# Fitting a minibinder to a DUF1871 family protein

The surface this binder covers is a patchwork of loops and helices, with hydrophobic side chains and exposed backbone lying beside several acidic residues. It belongs to a DUF1871 family protein from Sphingomonas, and the sequence may be just one domain of it.

Target: MIPKLEAIKHLFLHEWDPIGVVEFPEAADEYDSYALRVFTALHSGATEQDIADYLTWLELDHMGLSVSSGRSEAIACKVIEIHASVPSA

Starting binder, 94 residues: SLFLEAYKVLREVKLPKLRKEAIQIYKEVFIRGVLSERNRRKFEEKMREKLRELREKIERIRGRDREKIKEAAREFVEEEREVLEELLREDERQ

This is the structural model for those sequences.
């Protein structure tokens, strides 16, 4: 278990959740690959804006969804807080 | 459950927008309880049958033609929407 990665997974499922799976435990791993990608990007020096742009790209281009104004930025801010405060291992 | 079985199939199709559409339907039926108990059971029975047909259709698609698989999945979710709307109308008449 990697605490920082698990925190990002939890954040994506409970606060981002653009597909809306949080109420279905069977789908709790829906965003795990995206969380892993963000975790890796942080260790390669990704900025808050890089994270926000990635989340926006995921919603618009990968998932084909409408983007909520400000959500990508709010979630990216919390990702950066997690990166600063939660150990990698 | 119908959710778990359908979610597994729809996740393999790699159409997140379609999966979101299906999940909204399942929230209406199973979380928000918009159908009568009788019509909730009808929805489950009809959609289990349609899910079985979808699995069989995907198995028969040669060469794993991704566009044909995606089309079949879109038809399945559209059928879910249509069945839900029909059953909502039945409940309104009752």
């Amino acid at each position: 278990m990697i605490p920082k990665l698990e925190a990002i997974k939890h954040l994506f499922l409970h606060e981002w959740d653009p597909i809306g799976v949080v109420e279905f435990p069977e789908a709790a791993d829906e965003y795990d690959s995206y969380a892993l990608r963000v975790f890796t990007a942080l260790h390669s020096g990704a900025t808050e804006q890089d994270i926000a742009d990635y989340l926006t790209w995921l919603e618009l281009d990968h998932m084909g969804l409408s983007v909520s104004s400000g959500r990508s930025e709010a979630i990216a801010c919390k990702v950066i807080e997690i990166h600063a405060s939660v150990p990698s291992a | 459950s119908l959710f778990l079985e359908a979610y597994k199939v729809l996740r393999e199709v790699k159409l997140p927008k379609l999966r979101k559409e299906a999940i909204q339907i399942y929230k209406e039926v199973f979380i928000r309880g918009v159908l009568s108990e009788r019509n909730r059971r009808k929805f489950e029975e009809k959609m289990r049958e349609k899910l079985r047909e979808l699995r069989e259709k995907i198995e028969r698609i040669r060469g794993r033609d991704r566009e044909k698989i995606k089309e079949a999945a879109r038809e399945f979710v559209e059928e879910e929407r249509e069945v839900l709307e029909e059953l909502l109308r039945e409940d309104e008449r009752q």

All structures and changes in binding here come from computation, not measurement. Each step makes one or more swaps in the parent sequence, the best design up to that point.

## 1. Lys17→Gln

Problem: With Lys17→Gln, is the binder predicted to hold the target more firmly?

Solution: No, about as firmly as before, so the parent sequence stays. Gln17, in the binder's second helix, rests against target Leu65 as lysine does. A backbone hydrogen bond to target Met63 disappears, as does binder Lys20's contact with Leu65, apparently at little cost.

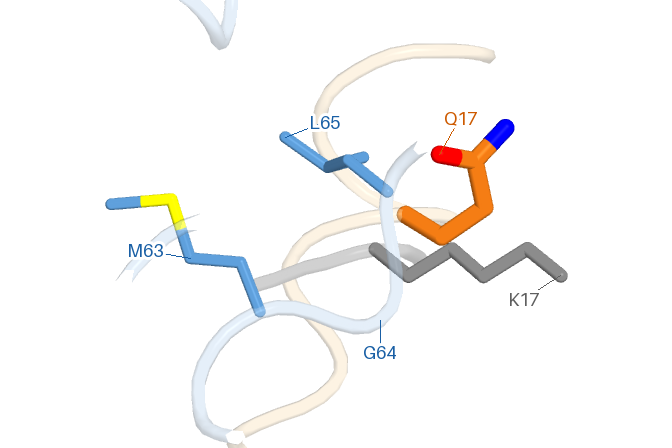
Lys17→Gln beside target Met63, Gly64 and Leu65, with the old side chain gray, the new one orange and the target blue. These views use one predicted model apiece and draw its polar contacts as dashes; the text goes by what most predictions agree on, which may be fewer bonds.

## 2. Ile31→Met

Problem: Is the Ile31→Met variant's predicted binding stronger or weaker?

Solution: Weaker, and the swap is dropped. Both side chains reach from the second helix to target Glu23 and Phe24, so the contacts alone don't explain it. Compact, branched isoleucine may fit better than flexible methionine.

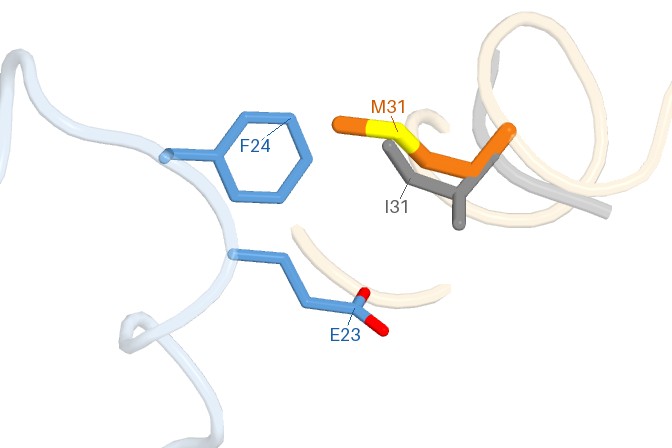
Ile31→Met with target Glu23 and Phe24.

## 3. Lys20→Ile

Problem: Tighter or looser modelled binding after Lys20→Ile?

Solution: Looser, so lysine stays. Binder Lys20 hydrogen-bonds to the backbone of target Pro18 and lies against Ile19 and Leu65. Isoleucine keeps Ile19 and trades Leu65 for Met63, while binder Lys17 picks up target Gly64. A hydrocarbon side chain cannot make that hydrogen bond, which probably accounts for the loss.

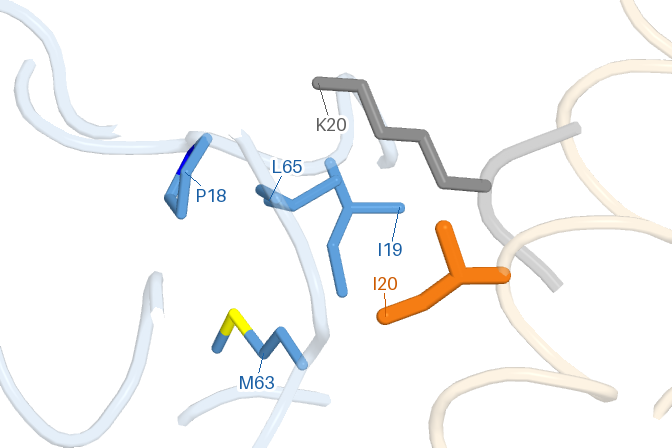
Lys20→Ile with target Pro18, Ile19, Met63 and Leu65.

## 4. Lys27→Leu

Problem: Does Lys27→Leu make this a weaker binder in the prediction?

Solution: Yes, a weaker one, and it is set aside. Binder Lys27 lies along target Gly20 and Phe24 and hydrogen-bonds to Gly20's backbone. Leucine touches Glu23 and Phe24 but loses Gly20, and binder Tyr7 gains packing against target Glu30. Again, the loop seems to favor a long side chain with a hydrogen-bonding tip.

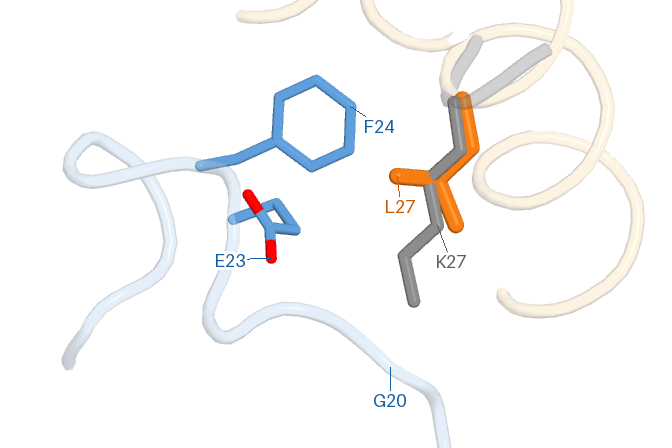
Lys27→Leu with target Gly20, Glu23 and Phe24.

## 5. Phe3→Met + Tyr7→Phe

Problem: Is Phe3→Met + Tyr7→Phe expected to bind better or worse than the parent sequence?

Solution: Far worse, and neither swap is kept. In the parent's first helix, Phe3 nestles against target Phe24, Glu26 and Ala27, while Tyr7 touches Ala27 and hydrogen-bonds to Glu30. The variant cannot be placed reliably on the target. Losing the ring at 3, the hydroxyl at 7, or both could be responsible.

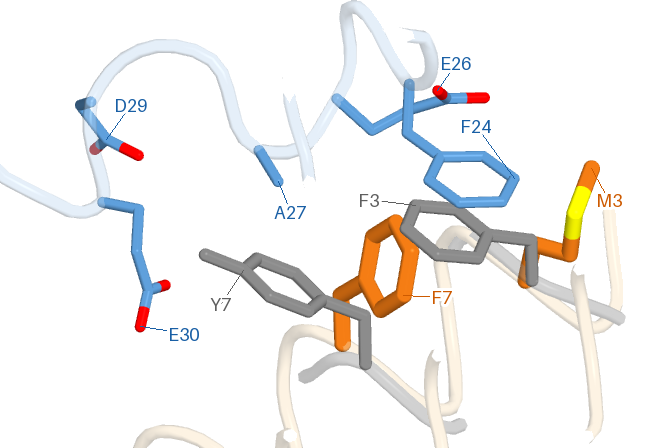
Phe3→Met + Tyr7→Phe with target Phe24, Glu26, Ala27, Asp29 and Glu30.

## 6. Leu4→Lys

Problem: Which better describes the Leu4→Lys model: a stronger binder or a weaker one?

Solution: A stronger binder, and it becomes the parent sequence. Either residue sits against target Glu26 from the first helix. No salt bridge appears, but a positive charge plausibly suits this acidic neighborhood better than leucine does.

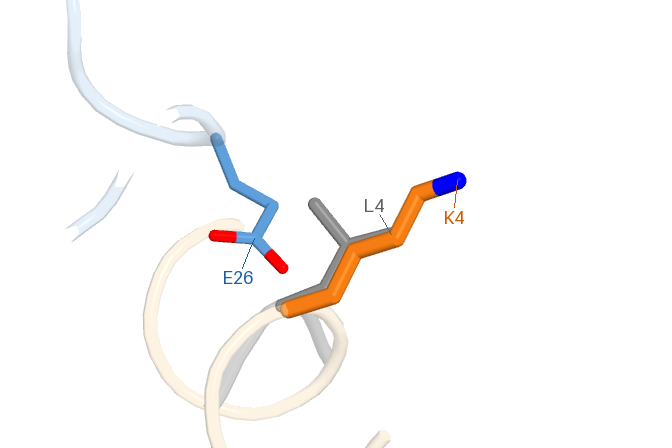
Leu4→Lys with target Glu26.

## 7. Phe3→Glu + Val77→Ile

Problem: Would Phe3→Glu + Val77→Ile give a firmer predicted grip?

Solution: No, a less firm one, so both are discarded. Binder Glu3 still touches target Phe24 but loses Glu26 and Ala27, and it brings negative charge to an acidic patch. Position 77, in the fourth helix, has no consistent target contact either way. Glu3 is the likelier cause, though it is not tested alone.

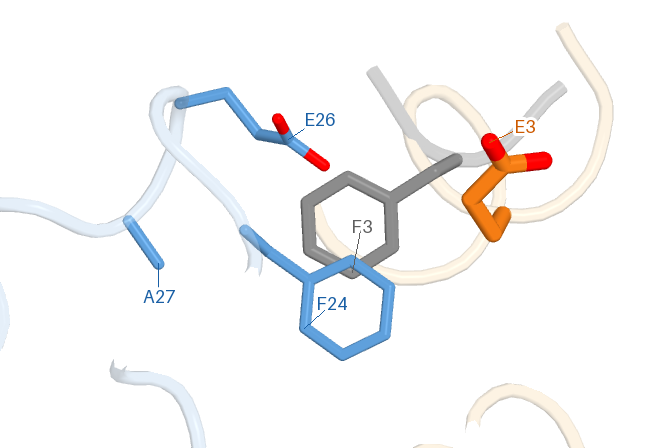
Phe3→Glu with target Phe24, Glu26 and Ala27.

## 8. Arg11→Val

Problem: Pick the word for computed binding after Arg11→Val: stronger or weaker?

Solution: Neither; it is about equal, and arginine stays. From the first helix, Arg11 forms salt bridges with target Asp29 and Glu30, whereas valine only grazes Glu30. Those bridges may earn little overall, since pairing charges means partly stripping them of water.

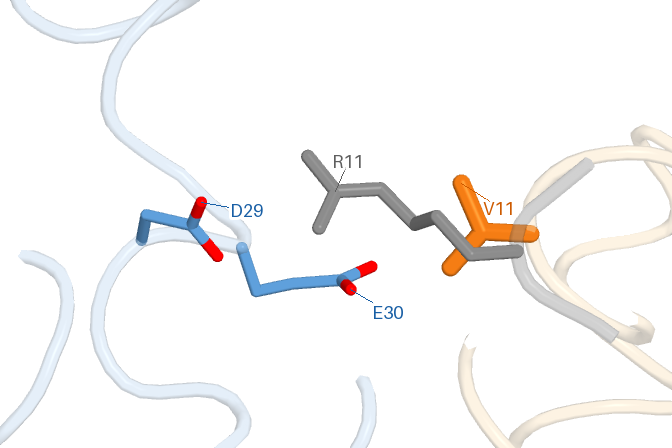
Arg11→Val with target Asp29 and Glu30.

## 9. Phe3→Tyr + Arg11→Val

Problem: Is binding predicted to be tighter or looser after Phe3→Tyr + Arg11→Val?

Solution: Much looser, and the parent sequence stands. No dependable binding arrangement emerges to replace Phe3's packing and Arg11's salt bridges. Because Arg11→Val alone makes little difference, suspicion falls on Tyr3, whose hydroxyl may not fit beside target Phe24, Glu26 and Ala27.

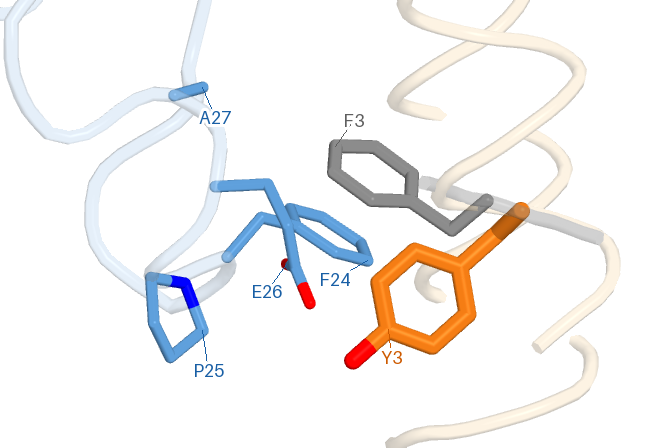
Phe3→Tyr with target Phe24, Pro25, Glu26 and Ala27.

## 10. Pro16→Tyr + Lys17→Arg

Problem: Might Pro16→Tyr + Lys17→Arg weaken the modelled binding?

Solution: It strengthens it, in fact, and both swaps enter the parent sequence. Binder Pro16 touches only target Met63, while tyrosine spreads across Ile19, His62 and Met63 and hydrogen-bonds to His62. Arg17 exchanges lysine's contact with target Leu65 for a hydrogen bond to Gly64's backbone, and binder Arg19 settles against target Ile19. Broader packing and new hydrogen bonds could both help, and the credit cannot be divided.

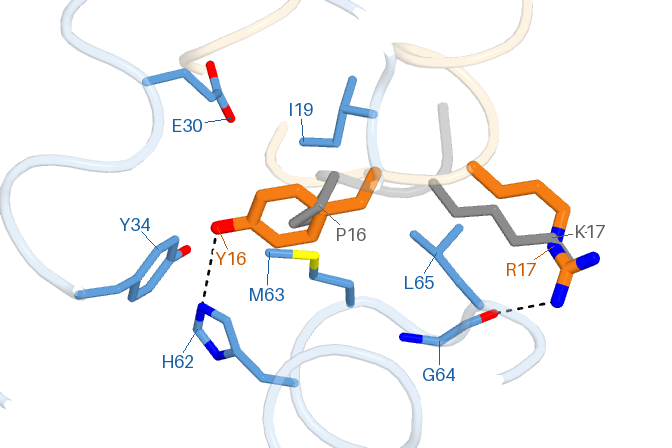
Pro16→Tyr + Lys17→Arg with target Ile19, Glu30, Tyr34 and His62 through Leu65.

## 11. Phe3→Trp

Problem: Should the Phe3→Trp variant bind better or worse, by prediction?

Solution: Far worse, so phenylalanine remains. Tryptophan keeps target Phe24 but loses Glu26 and Ala27. Binder Ile31 also slips off target Glu23, although Arg11 gains a salt bridge to Glu30. Together with the earlier variants here, this suggests a site closely matched to a plain phenyl ring.

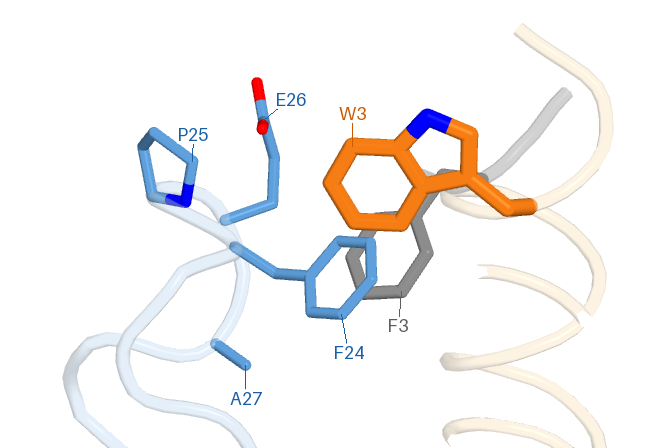
Phe3→Trp with target Phe24, Pro25, Glu26 and Ala27.

## 12. Ile31→Phe

Problem: Is Ile31→Phe computed to be a stronger binder or a weaker one?

Solution: A weaker one, and it is not kept. Like methionine, phenylalanine meets the same target residues as isoleucine, Glu23 and Phe24. Neither longer side chain finds a new partner, which hints that shape matters more than bulk.

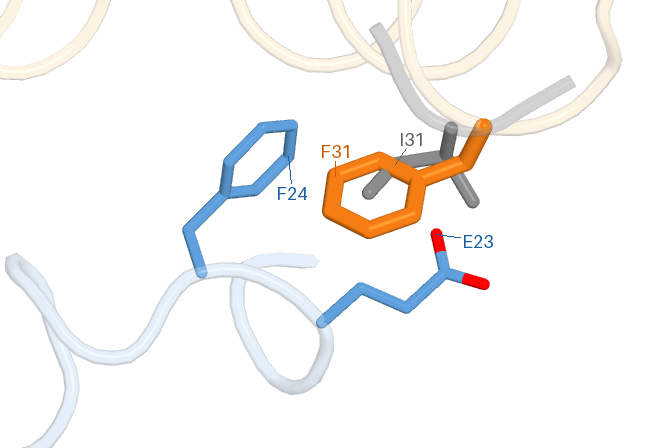
Ile31→Phe with target Glu23 and Phe24.

## 13. Arg11→Lys

Problem: Would the binder be expected to hold on more firmly with Arg11→Lys?

Solution: No, less firmly, so arginine stays. Its salt bridge to target Asp29 gives way to glancing contact with Asp29 and Glu30, and binder Arg19 leaves target Ile19. Since valine is tolerated in an earlier parent, the lost bridge is an incomplete explanation. Perhaps a poorly paired charge costs more than none.

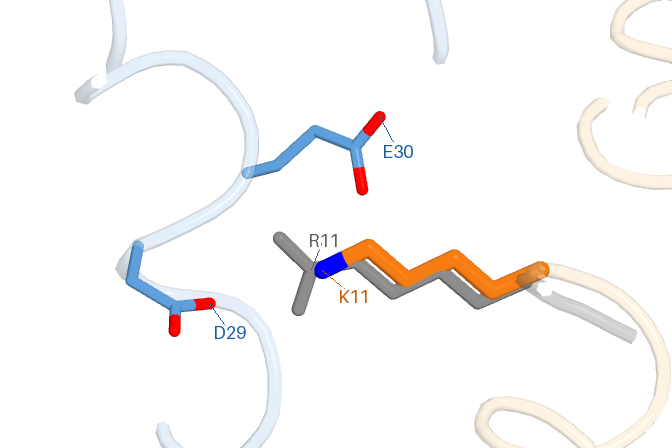
Arg11→Lys with target Asp29 and Glu30.

## 14. Ile23→Leu

Problem: Stronger or weaker predicted binding for Ile23→Leu?

Solution: Weaker, and the swap is dropped. Ile23, in the second helix, packs against target Val21 and Phe24. Leucine adds Ile19, and binder Arg11 gains a salt bridge to Glu30. However, binder Phe3, Arg19 and Ile31 lose target Ala27, Ile19 and Glu23 respectively. The different branching may shift how the whole binder sits.

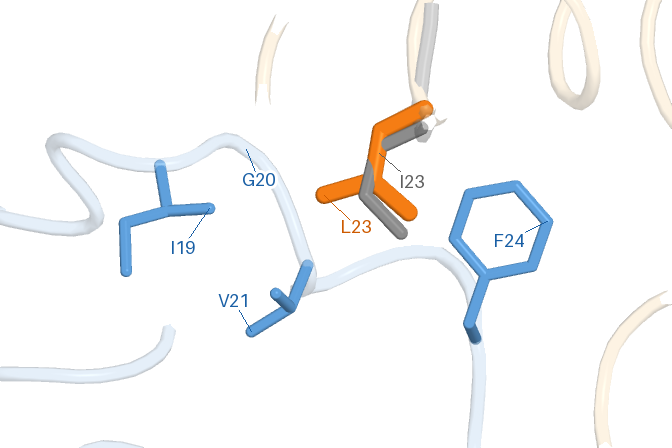
Ile23→Leu with target Ile19, Gly20, Val21 and Phe24.

## 15. Tyr16→Arg

Problem: Tighter or looser in the model after Tyr16→Arg?

Solution: Far looser, so tyrosine stays. Arginine keeps tyrosine's contacts with target Ile19, His62 and Met63 and adds a hydrogen bond to Tyr34. Binder Arg17 gains a backbone hydrogen bond to Met63 and Lys27 a salt bridge to Glu23, while Arg19 loses target Ile19. These contacts don't explain so large a drop, but burying a charge in a fairly hydrophobic site may be costly.

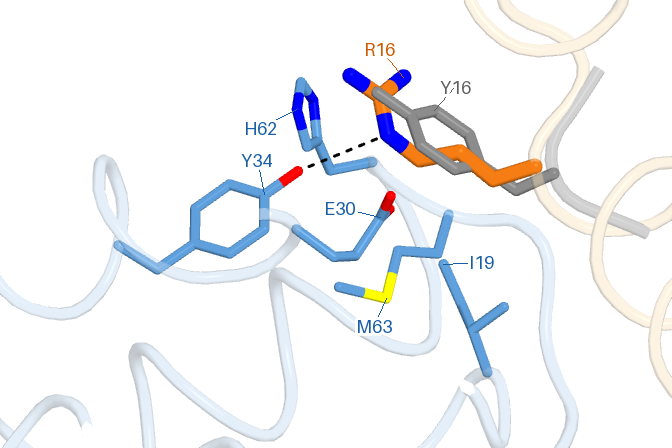
Tyr16→Arg with target Ile19, Glu30, Tyr34, His62 and Met63.

## 16. Arg19→Glu

Problem: Does Arg19→Glu make this a weaker binder, as predicted?

Solution: Not weaker but stronger, and it becomes the parent sequence. Binder Glu19 still touches target Ile19, but arginine's salt bridge to Glu30 is replaced by like charges close together. Binder Arg11 gains a hydrogen bond to target Asp29's backbone, and Tyr16 loses Ile19. The contacts don't account for the gain, though thinning a cluster of positive charges on the binder might help.

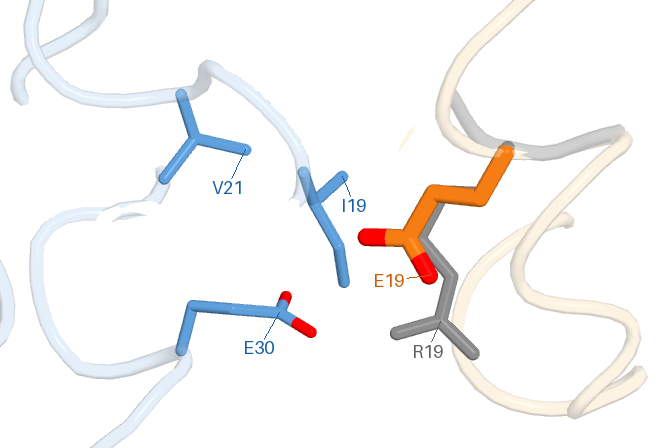
Arg19→Glu with target Ile19, Val21 and Glu30.

## What this target wants from a binder

The best design carries Leu4→Lys + Pro16→Tyr + Lys17→Arg + Arg19→Glu. It is predicted to bind far better than the starting sequence, with a confidently modelled interface.

Final binder: SLFKEAYKVLREVKLYRLEKEAIQIYKEVFIRGVLSERNRRKFEEKMREKLRELREKIERIRGRDREKIKEAAREFVEEEREVLEELLREDERQ

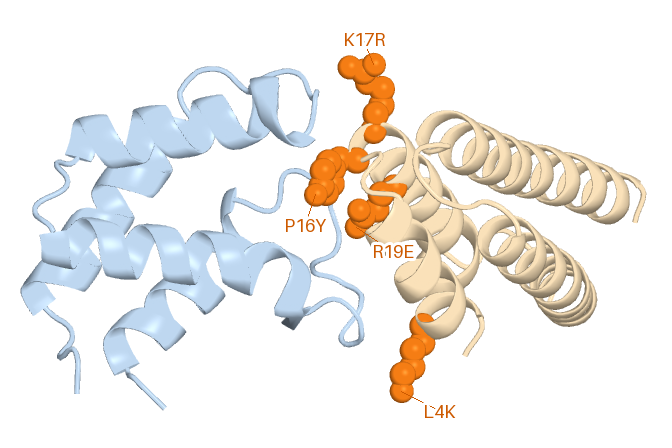
The final complex, with the target pale blue, the binder pale orange and side chains that differ from the start as orange spheres.

The predictions favor close hydrophobic packing around target Phe24, supplied by binder Phe3, Ile23, Tyr26 and Ile31. Phenylalanine at 3 and branched isoleucine at 23 and 31 outperform every replacement tried. Lysines at 20 and 27 suit the exposed backbone of target Pro18 and Gly20.

Beside target His62, Met63 and Gly64, the models prefer an uncharged aromatic ring at binder position 16, paired with Arg17. Along the acidic stretch they favor Lys4 near target Glu26, with Tyr7 hydrogen-bonding to Glu30 and Arg11 bridging Asp29 and Glu30. Salt bridges are an unreliable guide, however: valine can stand in at 11, and glutamate beats arginine at 19.

The swaps to avoid, by these predictions, are bulkier rings at 3, arginine at 16, lysine at 11, and hydrocarbon side chains in place of the lysines that reach the target's backbone.